# Substitutions in a nanobody directed at a bacterial ferredoxin-type protein

The target is a bacterial 4Fe-4S ferredoxin-type domain-containing protein.

Target sequence: MSRIVINKDKCKACYLCINECPKKLLKISEATNKLGVHVVEFDDPNHECLGCAMCALRCPDLAITEVYKG

Starting nanobody (VHH), numbered sequentially along the chain: DVQLVESGGGLVQPGGSLRLSCAYSGSSGSILLADWYRQAPGKERELVAGILRSYKTGADSTNYADSVKGRFTISRDSAKNTVYLQMNSLKPEDTAVYYCNAIIDSYGYYPDYWGQGTQVTVSS

Co-folded model of the target and the binder:
């Protein structure tokens, strides 16, 4: 099952990854990290992730640390 | 670049109140996340308060810097695409230029805008 792993403490809330996901599986979380910003979270209740890694490639802070293609 | 307009700044005595406004004037979309930042002379820009529309519930979720909790309140008027920062019990250390930053939900696209800033001066 395809999914990603996000290191919330590396996220600087640029939200570029949200626009890159073709399935719109990345959302702005209510949670904030140590920088006080709303981190990005992965929300895939219907298992639609393609494992394409476009989100990870777009993140300038390397906050999306793992992509699993399943 | 001028799709967010701050207003409401000014000069006020210690203990006074001001209400800042941040209005999104774009033809489509609505504010998804709005943050107020401030920057005093010689200091780094700091986050003051934020308001986010929760994707899970549709309700607003607010957060505040410790230095303003209990004194500042962020709120939204969705009909006007406007976010407010009510600042009560103002102190000289609140003196700064206040900036609005907003992420707009434009039907699957999320542009990021910054206002030009509005000066708040707290002095006797």
């Amino acid at each position: 099952m395809s999914r990603i792993v996000i290191n919330k403490d590396k996220c600087k809330a640029c939200y570029l990854c949200i626009n890159e996901c073709p399935k719109k599986l990345l959302k702005i979380s209510e949670a904030t990290n140590k920088l006080g910003v709303h981190v990005v979270e992965f929300d895939d209740p219907n298992h639609e992730c393609l494992g394409c890694a476009m989100c990870a490639l777009r993140c300038p802070d390397l906050a999306i640390t793992e992509v699993y293609k399943g | 670049d001028v799709q967010l307009v701050e207003s409401g700044g000014g000069l006020v005595q210690p203990g006074g109140s001001l209400r800042l406004s941040c209005a999104y004037s774009g033809s489509s979309g609505s504010i998804l996340l709005a943050d107020w930042y401030r920057q005093a002379p010689g200091k780094e820009r700091e986050l003051v308060a934020g308001i986010l529309r929760s994707y899970k519930t549709g309700a607003d979720s607010t957060n505040y810097a410790d230095s303003v909790k209990g004194r500042f309140t962020i709120s939204r008027d969705s009909a006007k695409n406007t976010v407010y920062l009510q600042m009560n019990s103002l102190k000289p250390e609140d003196t700064a230029v206040y900036y609005c930053n907003a992420i707009i939900d434009s039907y699957g696209y999320y542009p990021d805008y910054w206002g030009q800033g509005t000066q708040v001066t707290v002095s006797s």

All structures here are computed rather than measured, so every effect on binding is a prediction.

Step 1. Y55P changes a tyrosine in the binder's CDR2 that lies against target K27, E41 and D43 and hydrogen-bonds to E41. The variant ranks lower than the starting design, which remains the reference, meaning the best design so far. No reliable placement on the target emerges. Proline has neither the broad ring nor the hydroxyl of tyrosine, and it restricts the backbone, so lost contacts and an altered loop may both contribute.

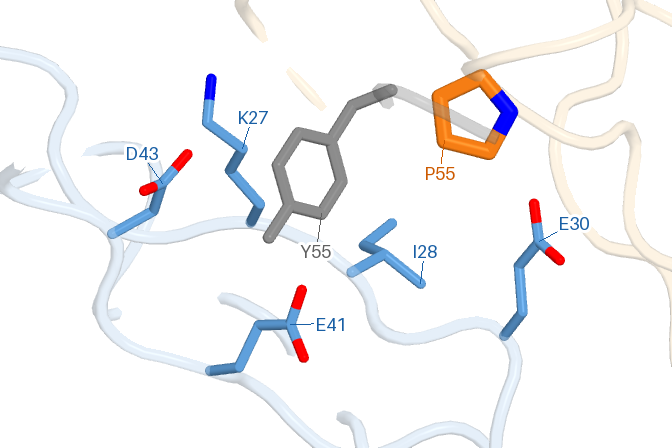
Y55P near target K27, I28, E30, E41 and D43, with the old side chain in gray, the new one in orange and target residues in blue. Dashes in these pictures mark polar contacts in a single prediction; the text counts only contacts that most of the models share.

Step 2. Y110V replaces a CDR3 tyrosine that rests on I18 and N19, in a helix of the target, and makes a backbone hydrogen bond to N19. This design scores above the reference and takes its place. Valine keeps the contact with I18 and the hydrogen bond, although it no longer packs against N19. A compact nonpolar side chain plausibly suits the isoleucine, but the contacts alone do not explain the gain.

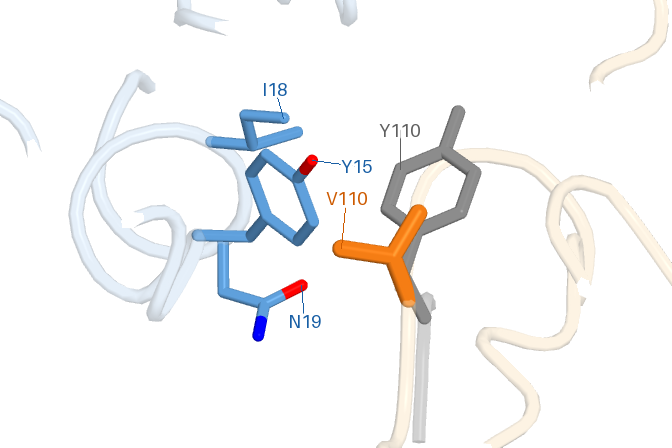
Y110V with target Y15, I18 and N19.

Step 3. On the new reference, Y109G removes the neighbouring CDR3 side chain, which sits against target N19. The modelled interaction gets much weaker, and the binder has no well-defined position. Glycine leaves nothing to cover N19 and makes the backbone more flexible, either of which could unsettle this part of the loop. Y109 stays.

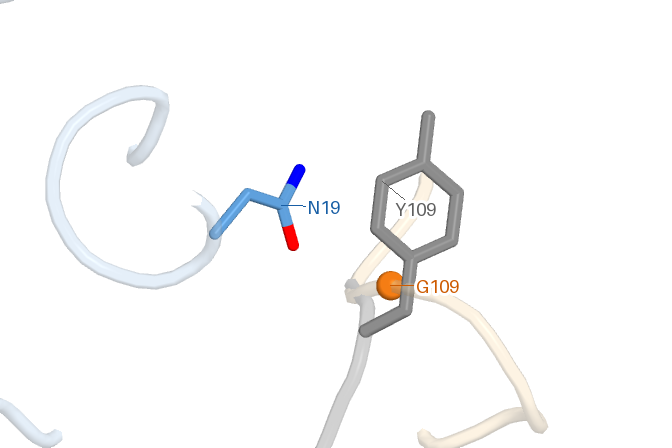
Y109G beside target N19.

Step 4. Y55I/Y109D alters two binder tyrosines, the first touching target K27, E41 and D43 and the second touching N19. The pair scores far below the reference and yields no dependable complex. Isoleucine cannot hydrogen-bond to E41 through its side chain, and aspartate puts a short, charged group where a ring lay. Either could be responsible, and neither is kept.

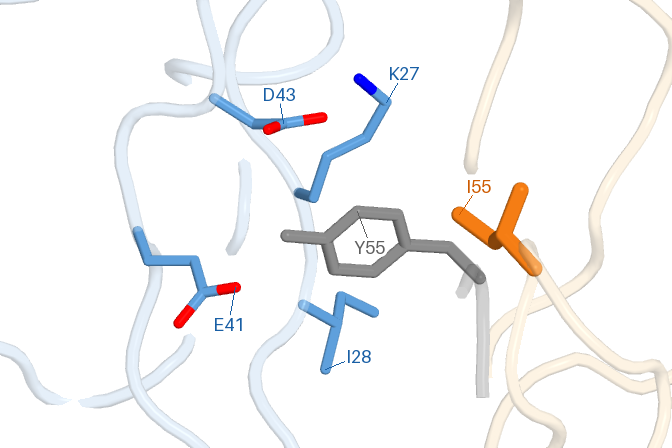
Y55I, overlaid on the earlier design's pose, with target K27, I28, E41 and D43.

Step 5. S54H enlarges a CDR2 serine that both touches and hydrogen-bonds to target E30. The result ranks much lower, with the binder's placement uncertain, so serine is retained. Histidine can in principle donate a hydrogen bond to glutamate, but its rigid ring may not fit here in an orientation that allows one.

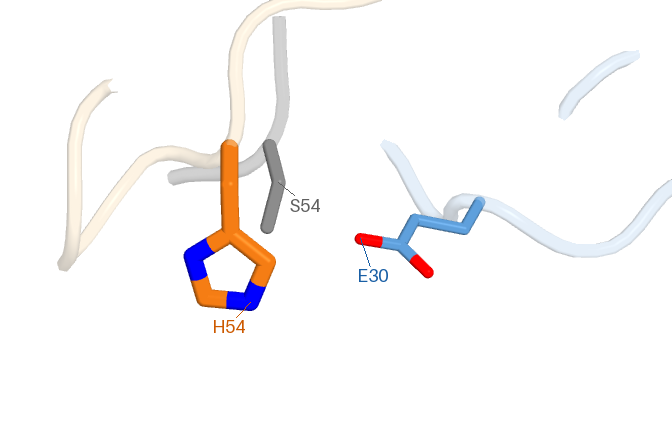
S54H next to target E30.

Step 6. L33F/S54Y introduces two aromatic rings, one for the CDR1 leucine that meets target Y15 and H38 and one for the serine bonded to target E30. The modelled interaction becomes far weaker, and no convincing arrangement of the two proteins is found. Crowding at either site is plausible, though the two effects cannot be separated. The reference is unchanged.

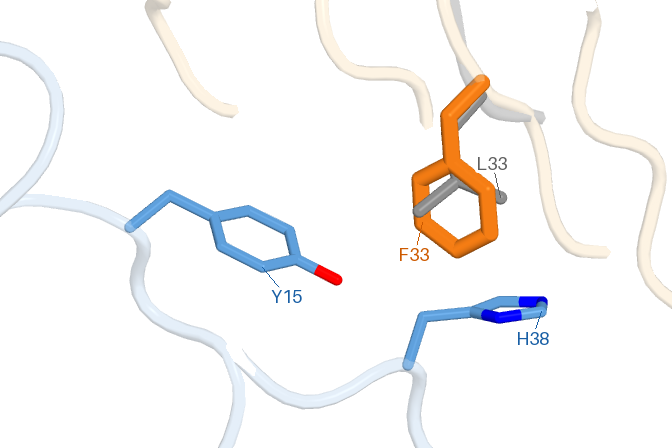
L33F, superposed on the earlier design's pose, with target Y15 and H38.

Step 7. L32F/Y55L exchanges the CDR1 leucine lying on target I28 for phenylalanine, and the tyrosine spanning target K27, E41 and D43 for leucine. The variant falls far below the reference in score and is set aside, its docking unresolved. Leucine at 55 offers no polar group to E41, while phenylalanine at 32 may be too large for the contact with I28. The share of each is unknown.

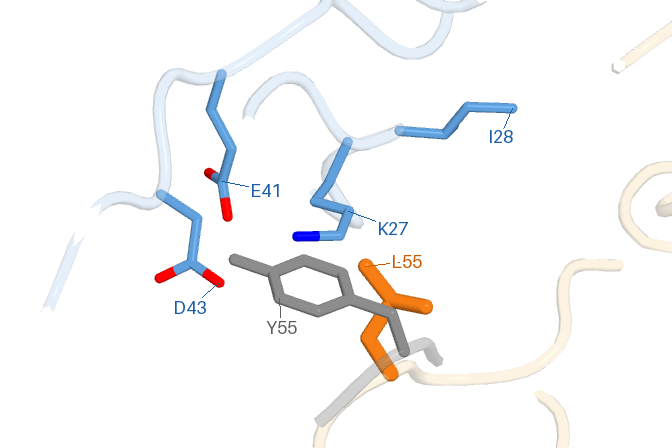
Y55L, placed on the earlier design's pose, among target K27, I28, E41 and D43.

Step 8. L33V/V110I shortens the binder leucine against target Y15 and H38 and lengthens the binder valine against target I18, whose backbone bonds to N19. Together they rank far lower than the reference, leaving no trustworthy pose, and both are dropped. Each substitution preserves nonpolar character and shifts size by just one carbon, which suggests that shape matters closely at one or both sites.

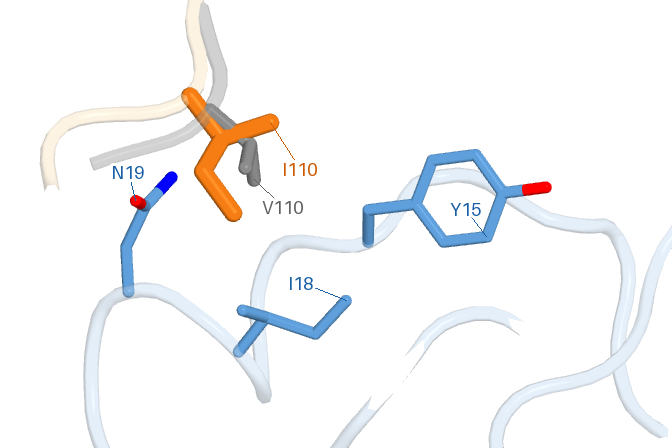
V110I with target Y15, I18 and N19.

Step 9. Y55N puts a small amide in place of the binder ring that contacts target K27, E41 and D43. It scores far below the reference, and the binder cannot be positioned with confidence. Asparagine can donate hydrogen bonds, but it is probably too short to reach E41 as the tyrosine does while also covering the other two residues.

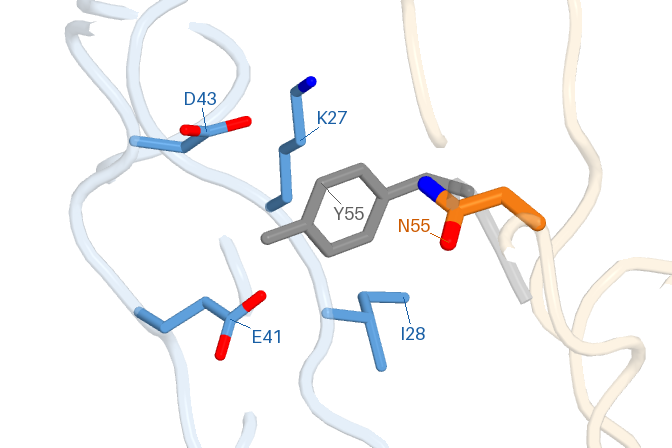
Y55N near target K27, I28, E41 and D43.

Step 10. Y55E brings a negative charge to the same binder position, where tyrosine hydrogen-bonds to target E41. The modelled interaction weakens sharply, with no clear binding mode. Glutamate might pair with target K27, but it would also face the acidic E41 and D43. Repulsion may therefore add to the cost of losing the ring.

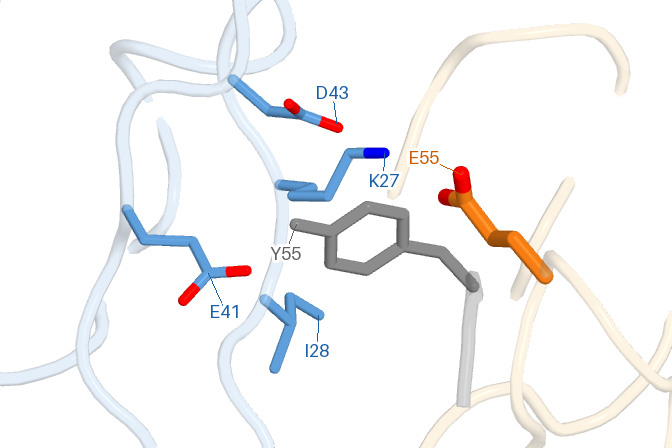
Y55E near target K27, I28, E41 and D43.

Step 11. L33H makes a polar ring of the binder leucine that touches target Y15 and H38. This variant ranks much lower and has no reliably predicted contacts, so leucine stays. As a lone substitution, it shows that position 33 is sensitive in its own right. The two target rings probably favor a nonpolar partner of leucine's shape.

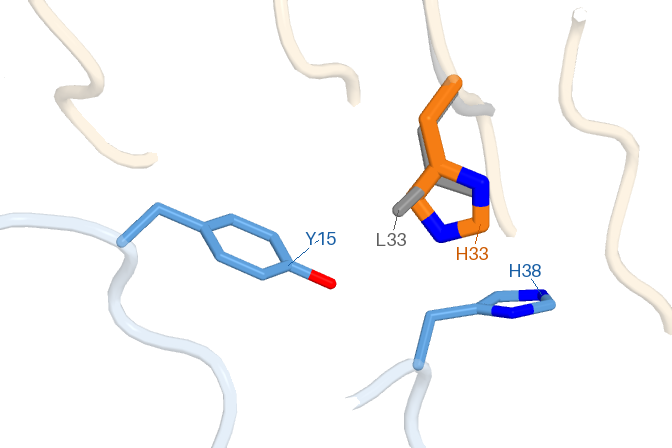
L33H, laid over the earlier design's pose, with target Y15 and H38.

Step 12. Y55Q offers a longer, uncharged amide in place of the binder tyrosine at target K27, E41 and D43. The design scores well below the reference, a large loss, and its orientation on the target is uncertain. Glutamine has more reach than asparagine and lacks the charge of glutamate, so hydrogen-bonding capacity seems insufficient without the flat ring.

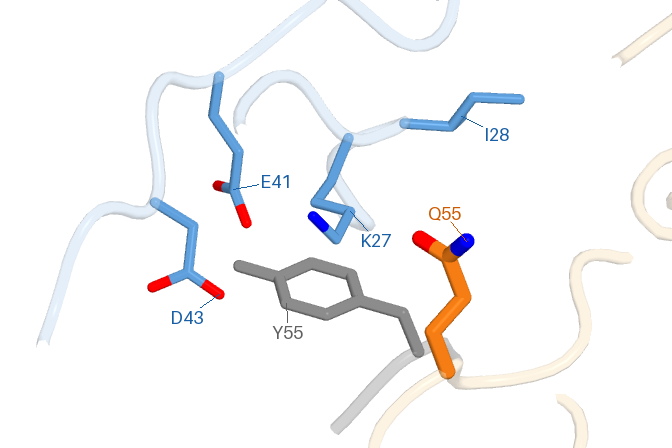
Y55Q near target K27, I28, E41 and D43.

Step 13. L32I/V110P changes the binder leucine on target I28 and the binder valine that touches target I18 and bonds to N19 through its backbone. The modelled interaction is much weaker, no credible complex results, and neither substitution is kept. Proline lacks a backbone NH and could disturb the bond to N19, while isoleucine branches closer to the backbone than leucine. Either change may be at fault.

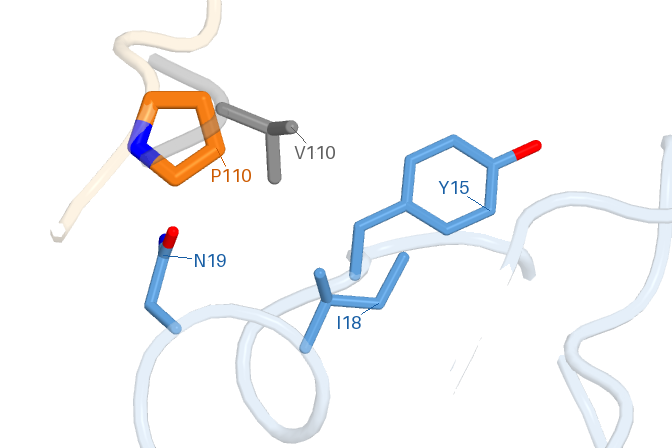
V110P, overlaid on the earlier design's pose, with target Y15, I18 and N19.

Step 14. Y55I/V110Y removes the binder ring at target K27, E41 and D43 and restores the original tyrosine beside target I18 and N19. The combination ranks far lower, without a settled pose, and the reference holds. The starting design could be placed on the target with Y110, so the loss of Y55 is the likelier main cause, although the reversal probably adds to it.

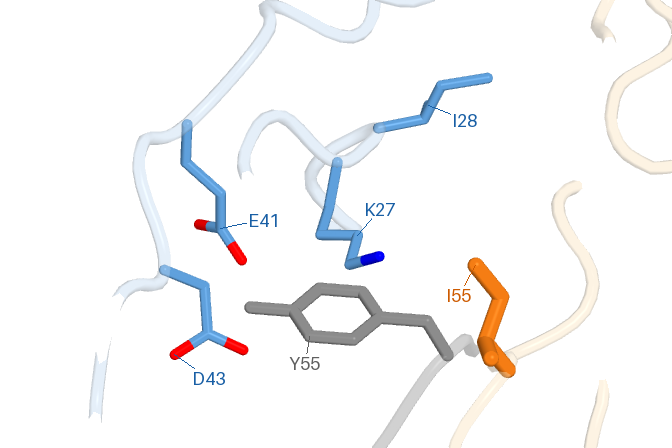
Y55I among target K27, I28, E41 and D43.

Step 15. Y55R sets a long, positively charged side chain where the binder tyrosine meets target K27, E41 and D43. Its score lies far below that of the reference, and the binder's location is poorly defined. Arginine could in principle form salt bridges with the two acids, but it is flexible and would lie near K27. Charge appears to be no replacement for the shape of tyrosine, which stays.

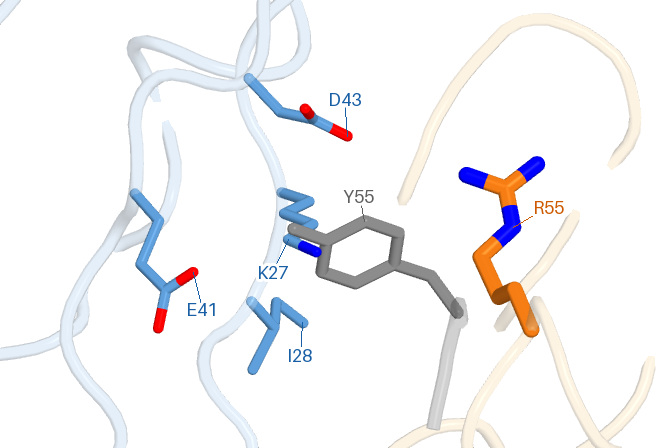
Y55R near target K27, I28, E41 and D43.

Step 16. S54L/P111Q replaces the binder serine hydrogen-bonded to target E30, along with a CDR3 proline that has no persistent contact with the target. The modelled interaction gets much stronger, and this design becomes the reference. L54 lies against E30 without the hydrogen bond, binder S61 gains a hydrogen bond to E30, and binder L52 loses its contact with that residue. Q111, like the proline, makes no lasting contact. Leucine may cover the nonpolar stem of the glutamate while S61 satisfies its charged end, and removing proline may let CDR3 settle differently. Neither substitution is tested alone, so the credit belongs to the pair.

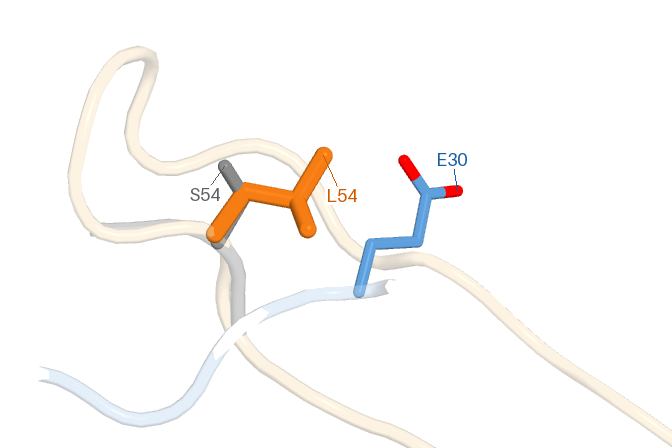
S54L next to target E30.

Step 17. L54N/V110Y turns the binder leucine on target E30 into a polar amide and returns tyrosine to the binder position at target I18 and N19. The variant ranks far lower than the new reference and cannot be docked convincingly. Asparagine offers less nonpolar surface than leucine, and tyrosine already fared less well than valine in step 2, so both may contribute. L54 and V110 are retained.

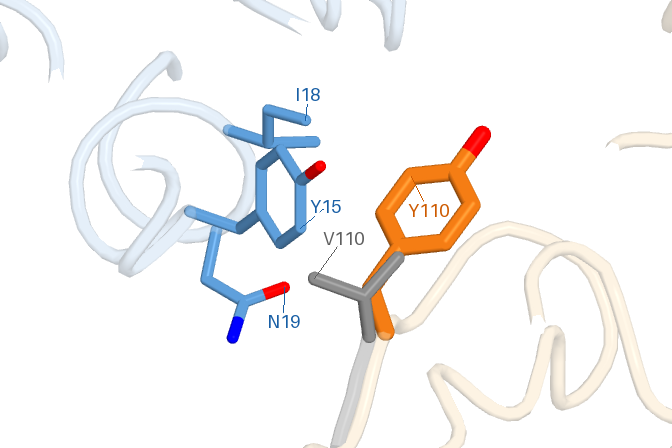
V110Y with target Y15, I18 and N19.

Step 18. Y109M substitutes a flexible, nonpolar chain for the binder ring lying on target N19. The design scores about level with the reference, which is kept. Methionine maintains the contact with N19. Set beside the glycine of step 3, this suggests that the position needs a side chain of some bulk but does not require a ring or a hydroxyl.

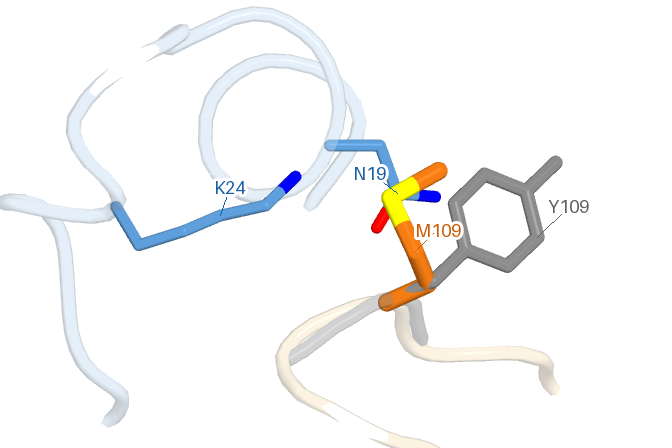
Y109M with target N19 and K24.

Step 19. Y109M/D112A combines the same change at target N19 with the removal of a CDR3 aspartate that has no regular partner on the target. The modelled interaction is essentially unchanged, and neither substitution is carried forward. M109 again touches N19, and A112 forms no consistent contact. Comparison with step 18 suggests that the charge at 112 matters little.

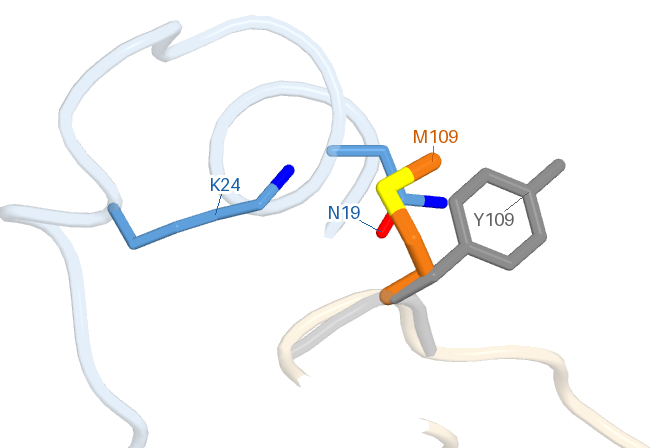
Y109M, in the Y109M/D112A variant, with target N19 and K24.

The best design overall is the one from step 16, carrying S54L/Y110V/P111Q. It ranks far higher than the starting nanobody, and its interface is predicted with moderate confidence.

Final sequence: DVQLVESGGGLVQPGGSLRLSCAYSGSSGSILLADWYRQAPGKERELVAGILRLYKTGADSTNYADSVKGRFTISRDSAKNTVYLQMNSLKPEDTAVYYCNAIIDSYGYVQDYWGQGTQVTVSS

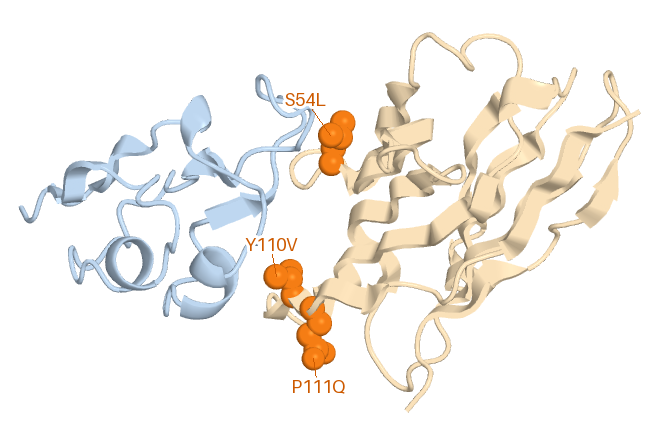
The final complex, with the target in pale blue, the binder in pale orange and the side chains that differ from the start as orange spheres.

The predictions favor a binder that engages this target with all three CDRs. In CDR2, position 55 is best left as tyrosine, whose ring and hydroxyl suit target K27, E41 and D43. Every design with proline or an aliphatic, amide or charged residue there ranks lower, although other aromatic residues are untested. At target E30, the favored arrangement is packing by binder L54 and a hydrogen bond from framework S61, obtained together with Q111 in CDR3. Histidine at 54 is disfavored, as are the combinations containing tyrosine or asparagine there.

Nonpolar residues of moderate size supply much of the remaining predicted interface. Binder L32 meets target I28, L33 meets target Y15 and H38, L52 meets target I28 and H38, and I103 meets target Y15. The predictions argue against histidine at 33 and favor keeping both CDR1 leucines, though the other replacements there are seen only in pairs. Positions 52, 61 and 103 are not varied.

At the target helix, the predictions favor a compact valine at binder position 110, lying against I18 with its backbone hydrogen bond to N19 intact. Tyrosine ranks lower there, as do the pairs containing isoleucine or proline. Binder position 109 appears to need a substantial side chain against target N19: tyrosine and methionine serve about equally, and glycine is to be avoided.